The surface we are looking at is a stretch of loops and strand, where exposed hydrophobic side chains lie beside a pair of glutamates. It belongs to a chemokine interleukin-8-like domain-containing protein from Percomorphaceae, and a two-helix minibinder of 67 residues lies across it.

Here is the target: MSLKILSIALLLLSSCCHSSARPGSKSPCCAVVTSVDMSPEVVGQTYSEQAARGPCVKAIIFNTEFGALCADPDARWVKDLTAKMMKV

And here is the starting binder: SEEEIENTIIQATQTVVKGTQKATRIVEEGAKEGSPRARREAEEKALKIIKRATDIALRLIVDALNQ

The predicted pose of the binder on its target:
């Protein structure tokens, strides 16, 4: 019941107590992707691809105002958006 | 999976941290200009940035929990 609320509170508390780089704040690769349509948040005209290797999964990497977004290459919105963009 | 949820929470946290850092810089820049209008505009912009970063983070977490 309150486990989800506790998780969110812990997340927020971690942000409040931290003013510099945190463990995992600079992930070397996408370990997970989302299929949630984030088209409105994508900025610029470039994207990159990540091949599956070790802990890294196959991913499309978009740029957003708040950092890189790890997107599911098989999601329809991802295919539609990358068709209009430049792979780097 | 538990690992996928944990990784999603890490990414959601990073999004909120980056949004908060950006919002802080905007408020500091508005305060340096010193005009009440510049301060109010900076504060409004900073709040919108925090709201957007939080919304992105919540959508990522909800999506991960639904898988």
């Amino acid at each position: 019941m309150s486990l989800k609320i506790l998780s969110i509170a812990l997340l927020l508390l971690s942000s409040c107590c931290h003013s510099s780089a945190r463990p995992g704040s600079k992930s070397p690769c996408c370990a997970v992707v989302t299929s949630v349509d984030m088209s409105p948040e994508v900025v610029g005209q470039t994207y990159s691809e990540q091949a599956a290797r070790g802990p890294c999964v196959k991913a499309i990497i978009f740029n957003t105002e708040f950092g890189a977004l790890c997107a599911d290459p098989d999601a329809r919105w991802v295919k539609d958006l990358t068709a209009k963009m430049m792979k780097v | 999976s538990e690992e996928e949820i944990e990784n999603t929470i890490i990414q959601a946290t990073q999004t909120v941290v980056k949004g908060t850092q950006k919002a802080t810089r905007i408020v500091e820049e508005g305060a340096k200009e010193g005009s009440p209008r510049a301060r109010r505009e900076a504060e409004e912009k900073a709040l919108k940035i925090i709201k957007r970063a939080t919304d992105i983070a919540l959508r990522l977490i909800v999506d991960a929990l639904n898988q």

Every structure and every change in binding you will hear about comes from computation, with nothing measured at the bench.

The binder's first helix runs past the target's Val32 and Phe66, while its second covers Thr34, Val36, Met38 and the same Phe66. Binder residues Lys22 and Arg52 form salt bridges to the target's Glu65, and Arg52 also reaches Glu41. Substitutions are always in the binder, and each mutant is built on the best design so far, which I call the incumbent.

We begin with L65D and Q67S, at the end of the second helix and in the tail beyond, where neither original residue has a steady contact. Predicted affinity is lower than the incumbent's. Asp65 only grazes the target's Ser2, Lys4 and Ile5, and Ser67 finds no partner. The contacts explain little, though aspartate is generally a poorer helix former than leucine.

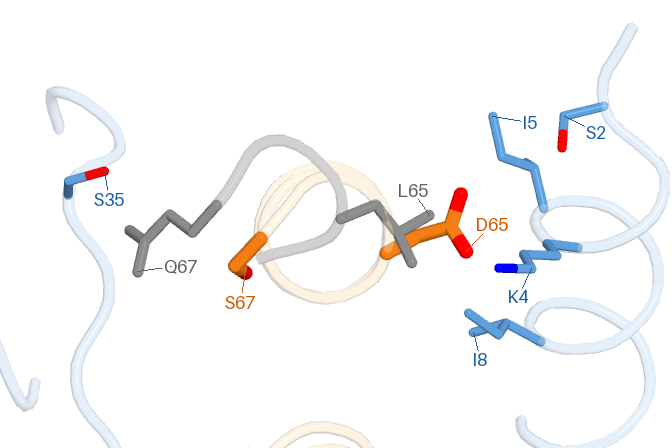
L65D and Q67S near target Ser2, Lys4 and Ile5, with old side chains in gray, new ones in orange and target residues in blue. Only one of the repeated predictions is pictured each time, with dashes for its possible hydrogen bonds; some don't hold up in repeat predictions, and the text doesn't count them.

Now take Q14T with R59L. Gln14, on the first helix, has no lasting partner, while Arg59, on the second, rests against the target's Met38. The modelled complex binds less tightly than the incumbent. Thr14 stays free, Leu59 merely brushes target Val36, and the binder's Leu60 loses Met38 too. Uncovering that methionine may be the cost, but we cannot separate the substitutions.

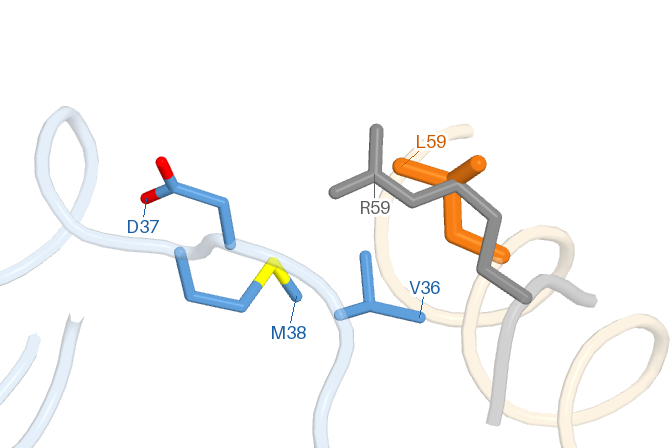
R59L with target Val36, Asp37 and Met38.

G19Y replaces a first-helix glycine that just grazes the target's Phe66. It is predicted to be strongly detrimental to binding. No reliable pose emerges, so I can only suggest that a ring finds no room where there was no side chain.

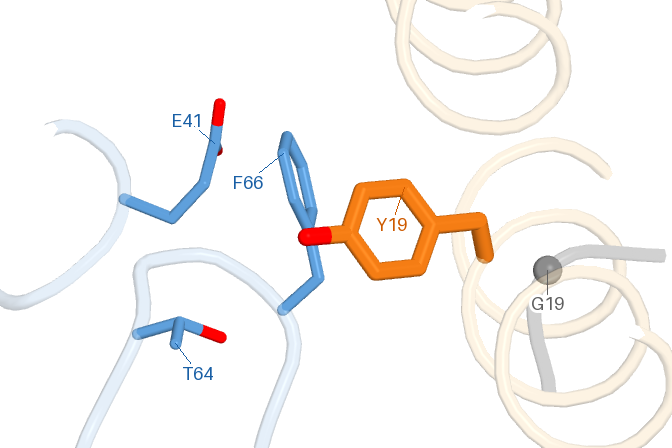
G19Y with target Glu41, Thr64 and Phe66.

N7F changes an asparagine early in the first helix that leans on the target's Val32. For this mutant, predicted affinity is higher, and it becomes the incumbent. The binder shifts, and Phe7 meets target Ser27, Cys30, Ala31, Val32 and Cys70. A nonpolar ring probably covers this largely hydrophobic patch better than a small amide.

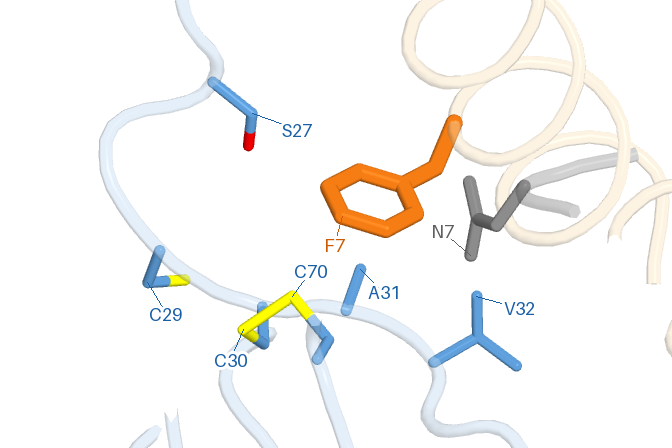
N7F with target Ser27, Cys30, Ala31, Val32 and Cys70.

On the second helix we have I61L and D63L. Ile61 has no steady target contact, whereas Asp63 hydrogen-bonds to target Thr34 and touches Val36. The complex is expected to bind far less tightly, and its arrangement is uncertain. Leucine cannot make that hydrogen bond, although the change at position 61 may also matter.

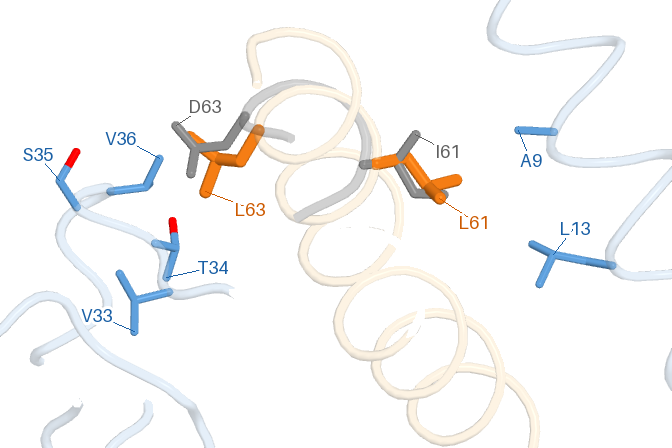
I61L and D63L laid onto the earlier design's pose, with target Thr34, Ser35 and Val36.

K18M and R59F replace a first-helix lysine lying against the target's Phe66 and the arginine over its Met38. Together they are predicted to harm binding severely. There is no dependable pose to inspect. Two positive charges go at once, which could matter near the target's acidic residues.

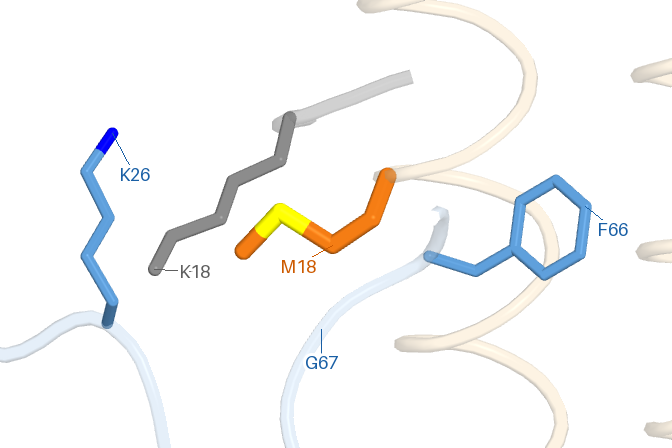
K18M with target Lys26, Phe66 and Gly67.

Q11W and T15I sit a turn apart on the first helix, where Gln11 skims target Ala68 and Thr15 touches target Phe66. Predicted affinity rises, and both pass into the incumbent. Trp11 spreads across the target's Val32, Thr34, Leu69 and Cys70, and Ile15 keeps Phe66. As the pose adjusts, binder Phe7 gives up the two cysteines and Arg59 leaves Met38. Added nonpolar burial is a plausible reason, though the credit belongs to the pair.

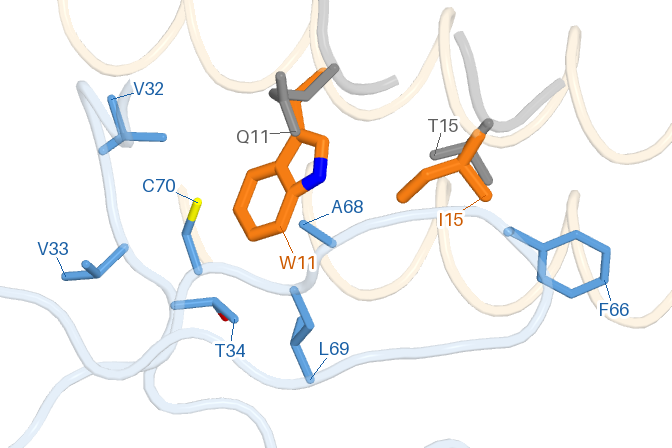
Q11W and T15I with target Val32, Thr34, Phe66, Leu69 and Cys70.

I56M alters a second-helix residue in contact with the target's Met38, Glu41 and Phe66. The modelled complex binds more tightly, so we carry this mutant forward. Met56 keeps Met38 and Glu41 but lets go of Phe66, and the binder's Arg59 returns to Met38. Perhaps a flexible, unbranched hydrophobic chain lets this helix settle more comfortably.

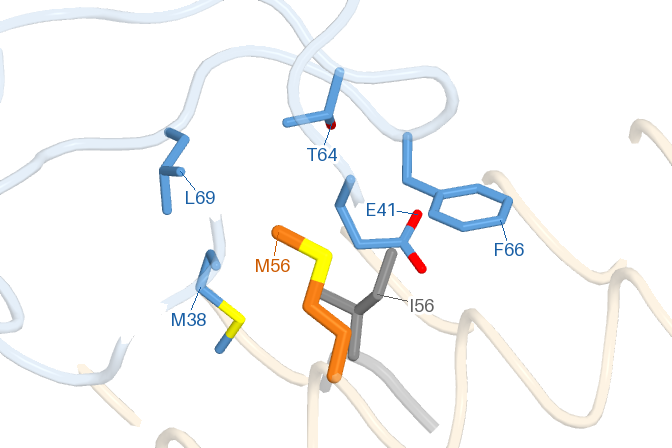
I56M with target Met38, Glu41 and Phe66.

I15N changes the isoleucine beside the target's Phe66. The prediction is that it is very damaging to binding. Asn15 still reaches the ring, but the binder moves and its Trp11 loses target Val32 and Thr34. Isoleucine and the earlier threonine both offer a branched shape and methyl surface, which may suit Phe66 better than an amide.

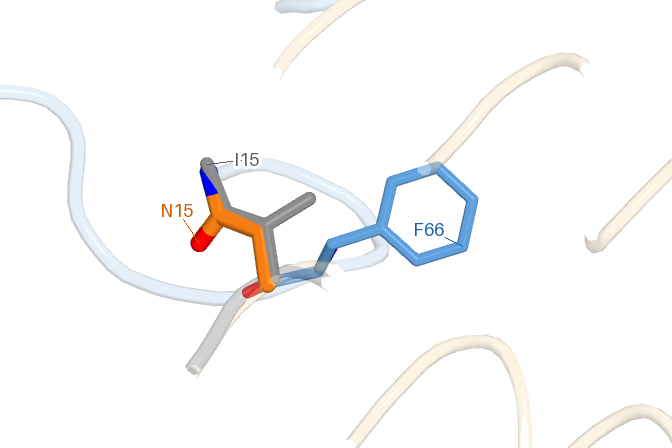
I15N with target Phe66, the old binder laid onto the new pose.

Next come W11Y and K22E, both on the first helix. Trp11 covers target Val32, Thr34, Leu69 and Cys70, and Lys22 pairs with target Glu65. Computed affinity is much lower. Tyr11 trades that packing for a hydrogen bond to the backbone of target Ala68, Glu22 has no partner, and binder Arg59 takes over from Arg52 at target Glu41. Lost burial and charge repulsion could both contribute.

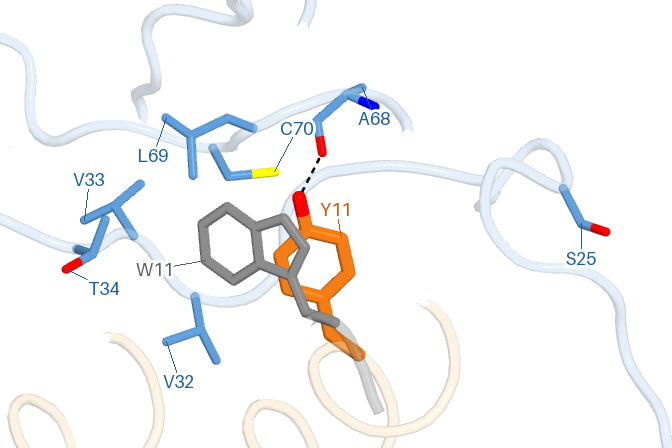
W11Y with target Val32, Thr34, Ala68, Leu69 and Cys70.

In this mutant W11Y, at that same broadly packed tryptophan, accompanies A53I, at a second-helix alanine touching the target's Phe66. The complex is predicted to be far weaker than the incumbent's. Tyr11 bonds to the target's Ala68 backbone and retains only Leu69, while Ile53 still meets Phe66. Both tyrosine mutants suggest that the larger indole matters, but neither tests it alone.

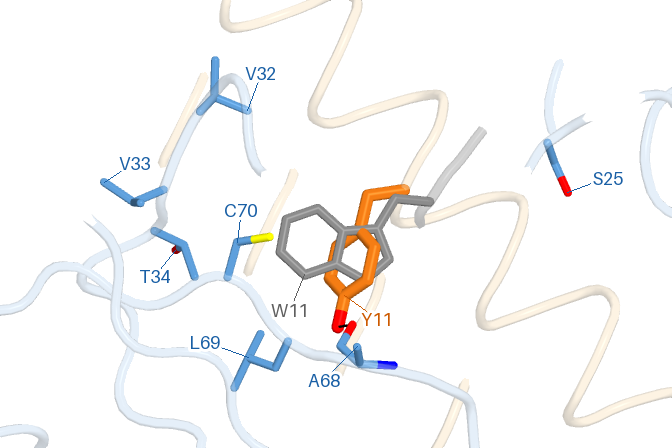
W11Y with target Val32, Thr34, Ala68, Leu69 and Cys70.

L60V shortens a second-helix leucine that spans the target's Thr34 and Met38. It is predicted to be detrimental to binding. Val60 scarcely reaches Met38, and binder Arg59 loses its hydrogen bond to the backbone of target Asp37. Neighbours pick up other contacts, but valine seems too short for the gap.

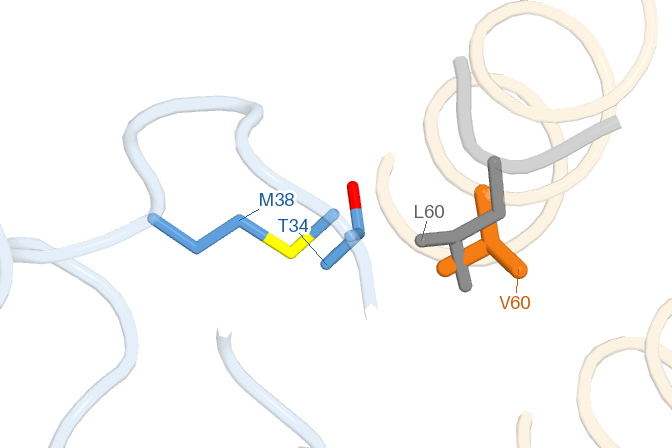
L60V with target Thr34 and Met38.

D63T replaces the aspartate, which in this incumbent touches just the target's Val36. Predicted affinity falls sharply. Thr63 keeps that contact, yet the pose shifts: binder Glu4 leaves target Val32, Phe7 leaves Ala31, and Arg52 loses its salt bridge to Glu41. The local contacts do not explain such distant effects.

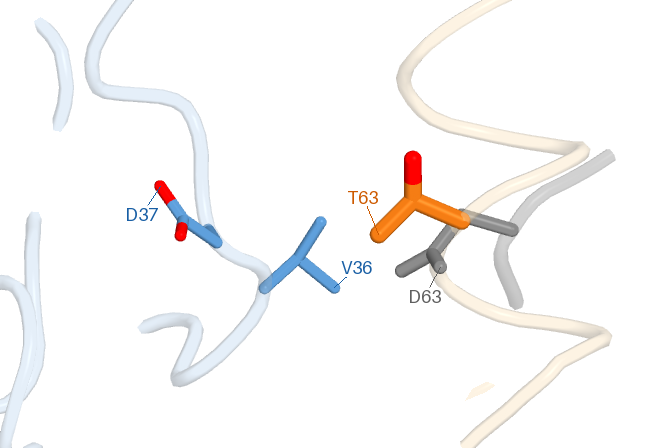
D63T with target Val36 and Asp37, the old binder laid onto the new pose.

F7M changes the ring that now lies over the target's Ala31 and Val32. The modelled complex binds about as tightly as the incumbent, which therefore keeps Phe7. Met7 touches the same residues, suggesting that nonpolar bulk matters more here than aromaticity.

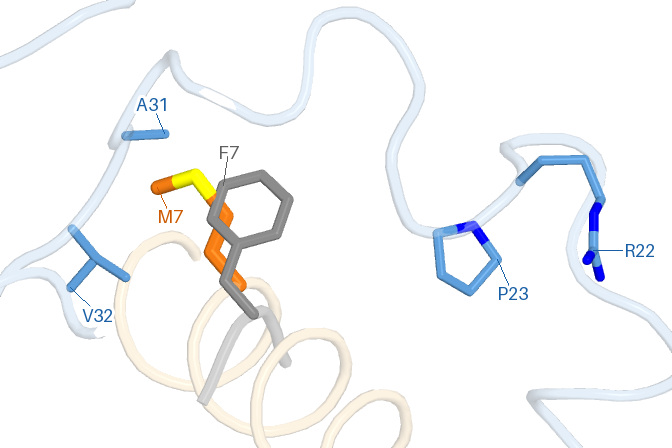
F7M with target Ala31 and Val32.

M56Y and L60S replace second-helix residues that flank the target's Met38, with Met56 also touching Glu41 and Leu60 touching Thr34. The pair is expected to be highly unfavorable for binding. No trustworthy pose results. Tyrosine may crowd the site, serine may leave a hole, or both.

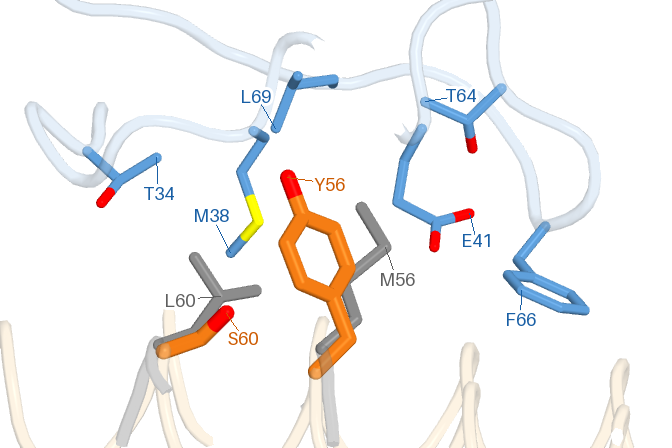
M56Y and L60S laid onto the earlier design's pose, with target Thr34, Met38 and Glu41.

T8S and M56N change a first-helix threonine that brushes the target's Val32 and the methionine against its Met38 and Glu41. Affinity is predicted to be far lower, and the binder cannot be placed with confidence. I suspect the polar amide suits Met38 poorly, though T8S may share the blame.

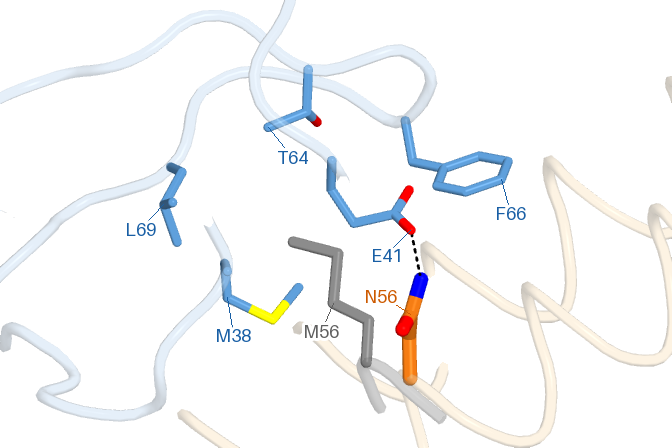
M56N with target Met38, Glu41 and Phe66.

The best design, then, carries N7F, Q11W, T15I and I56M. It is predicted to bind far better than the start, through a confidently modelled interface.

Its sequence is: SEEEIEFTIIWATQIVVKGTQKATRIVEEGAKEGSPRARREAEEKALKIIKRATDMALRLIVDALNQ

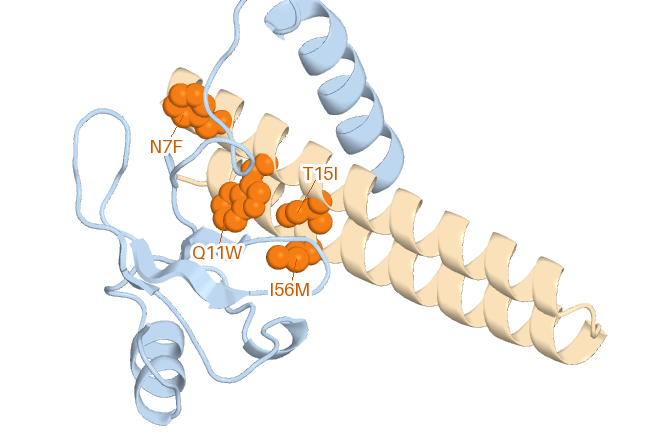
The final complex, with the target pale blue, the binder pale orange and side chains that differ from the start as orange spheres.

So what does this target want? On the binder's first helix, the predictions favor phenylalanine or methionine at position 7, over target Ala31 and Val32. They favor tryptophan at 11, reaching from target Val32 to Cys70, together with isoleucine at 15 against Phe66. On the second helix, they favor methionine at 56 and leucine at 60 around the target's Met38, with aspartate kept at 63.

They argue against tyrosine at binder position 19, asparagine at 15 and a shorter side chain at 60. More tentatively, since the evidence comes from paired substitutions, they favor keeping Ala53 small, avoiding tyrosine or asparagine at 56, and retaining the binder's Lys18, Lys22 and Arg59. The preferred design sets nonpolar side chains against the target's hydrophobic patches, with Lys22 and Arg52 facing its glutamates.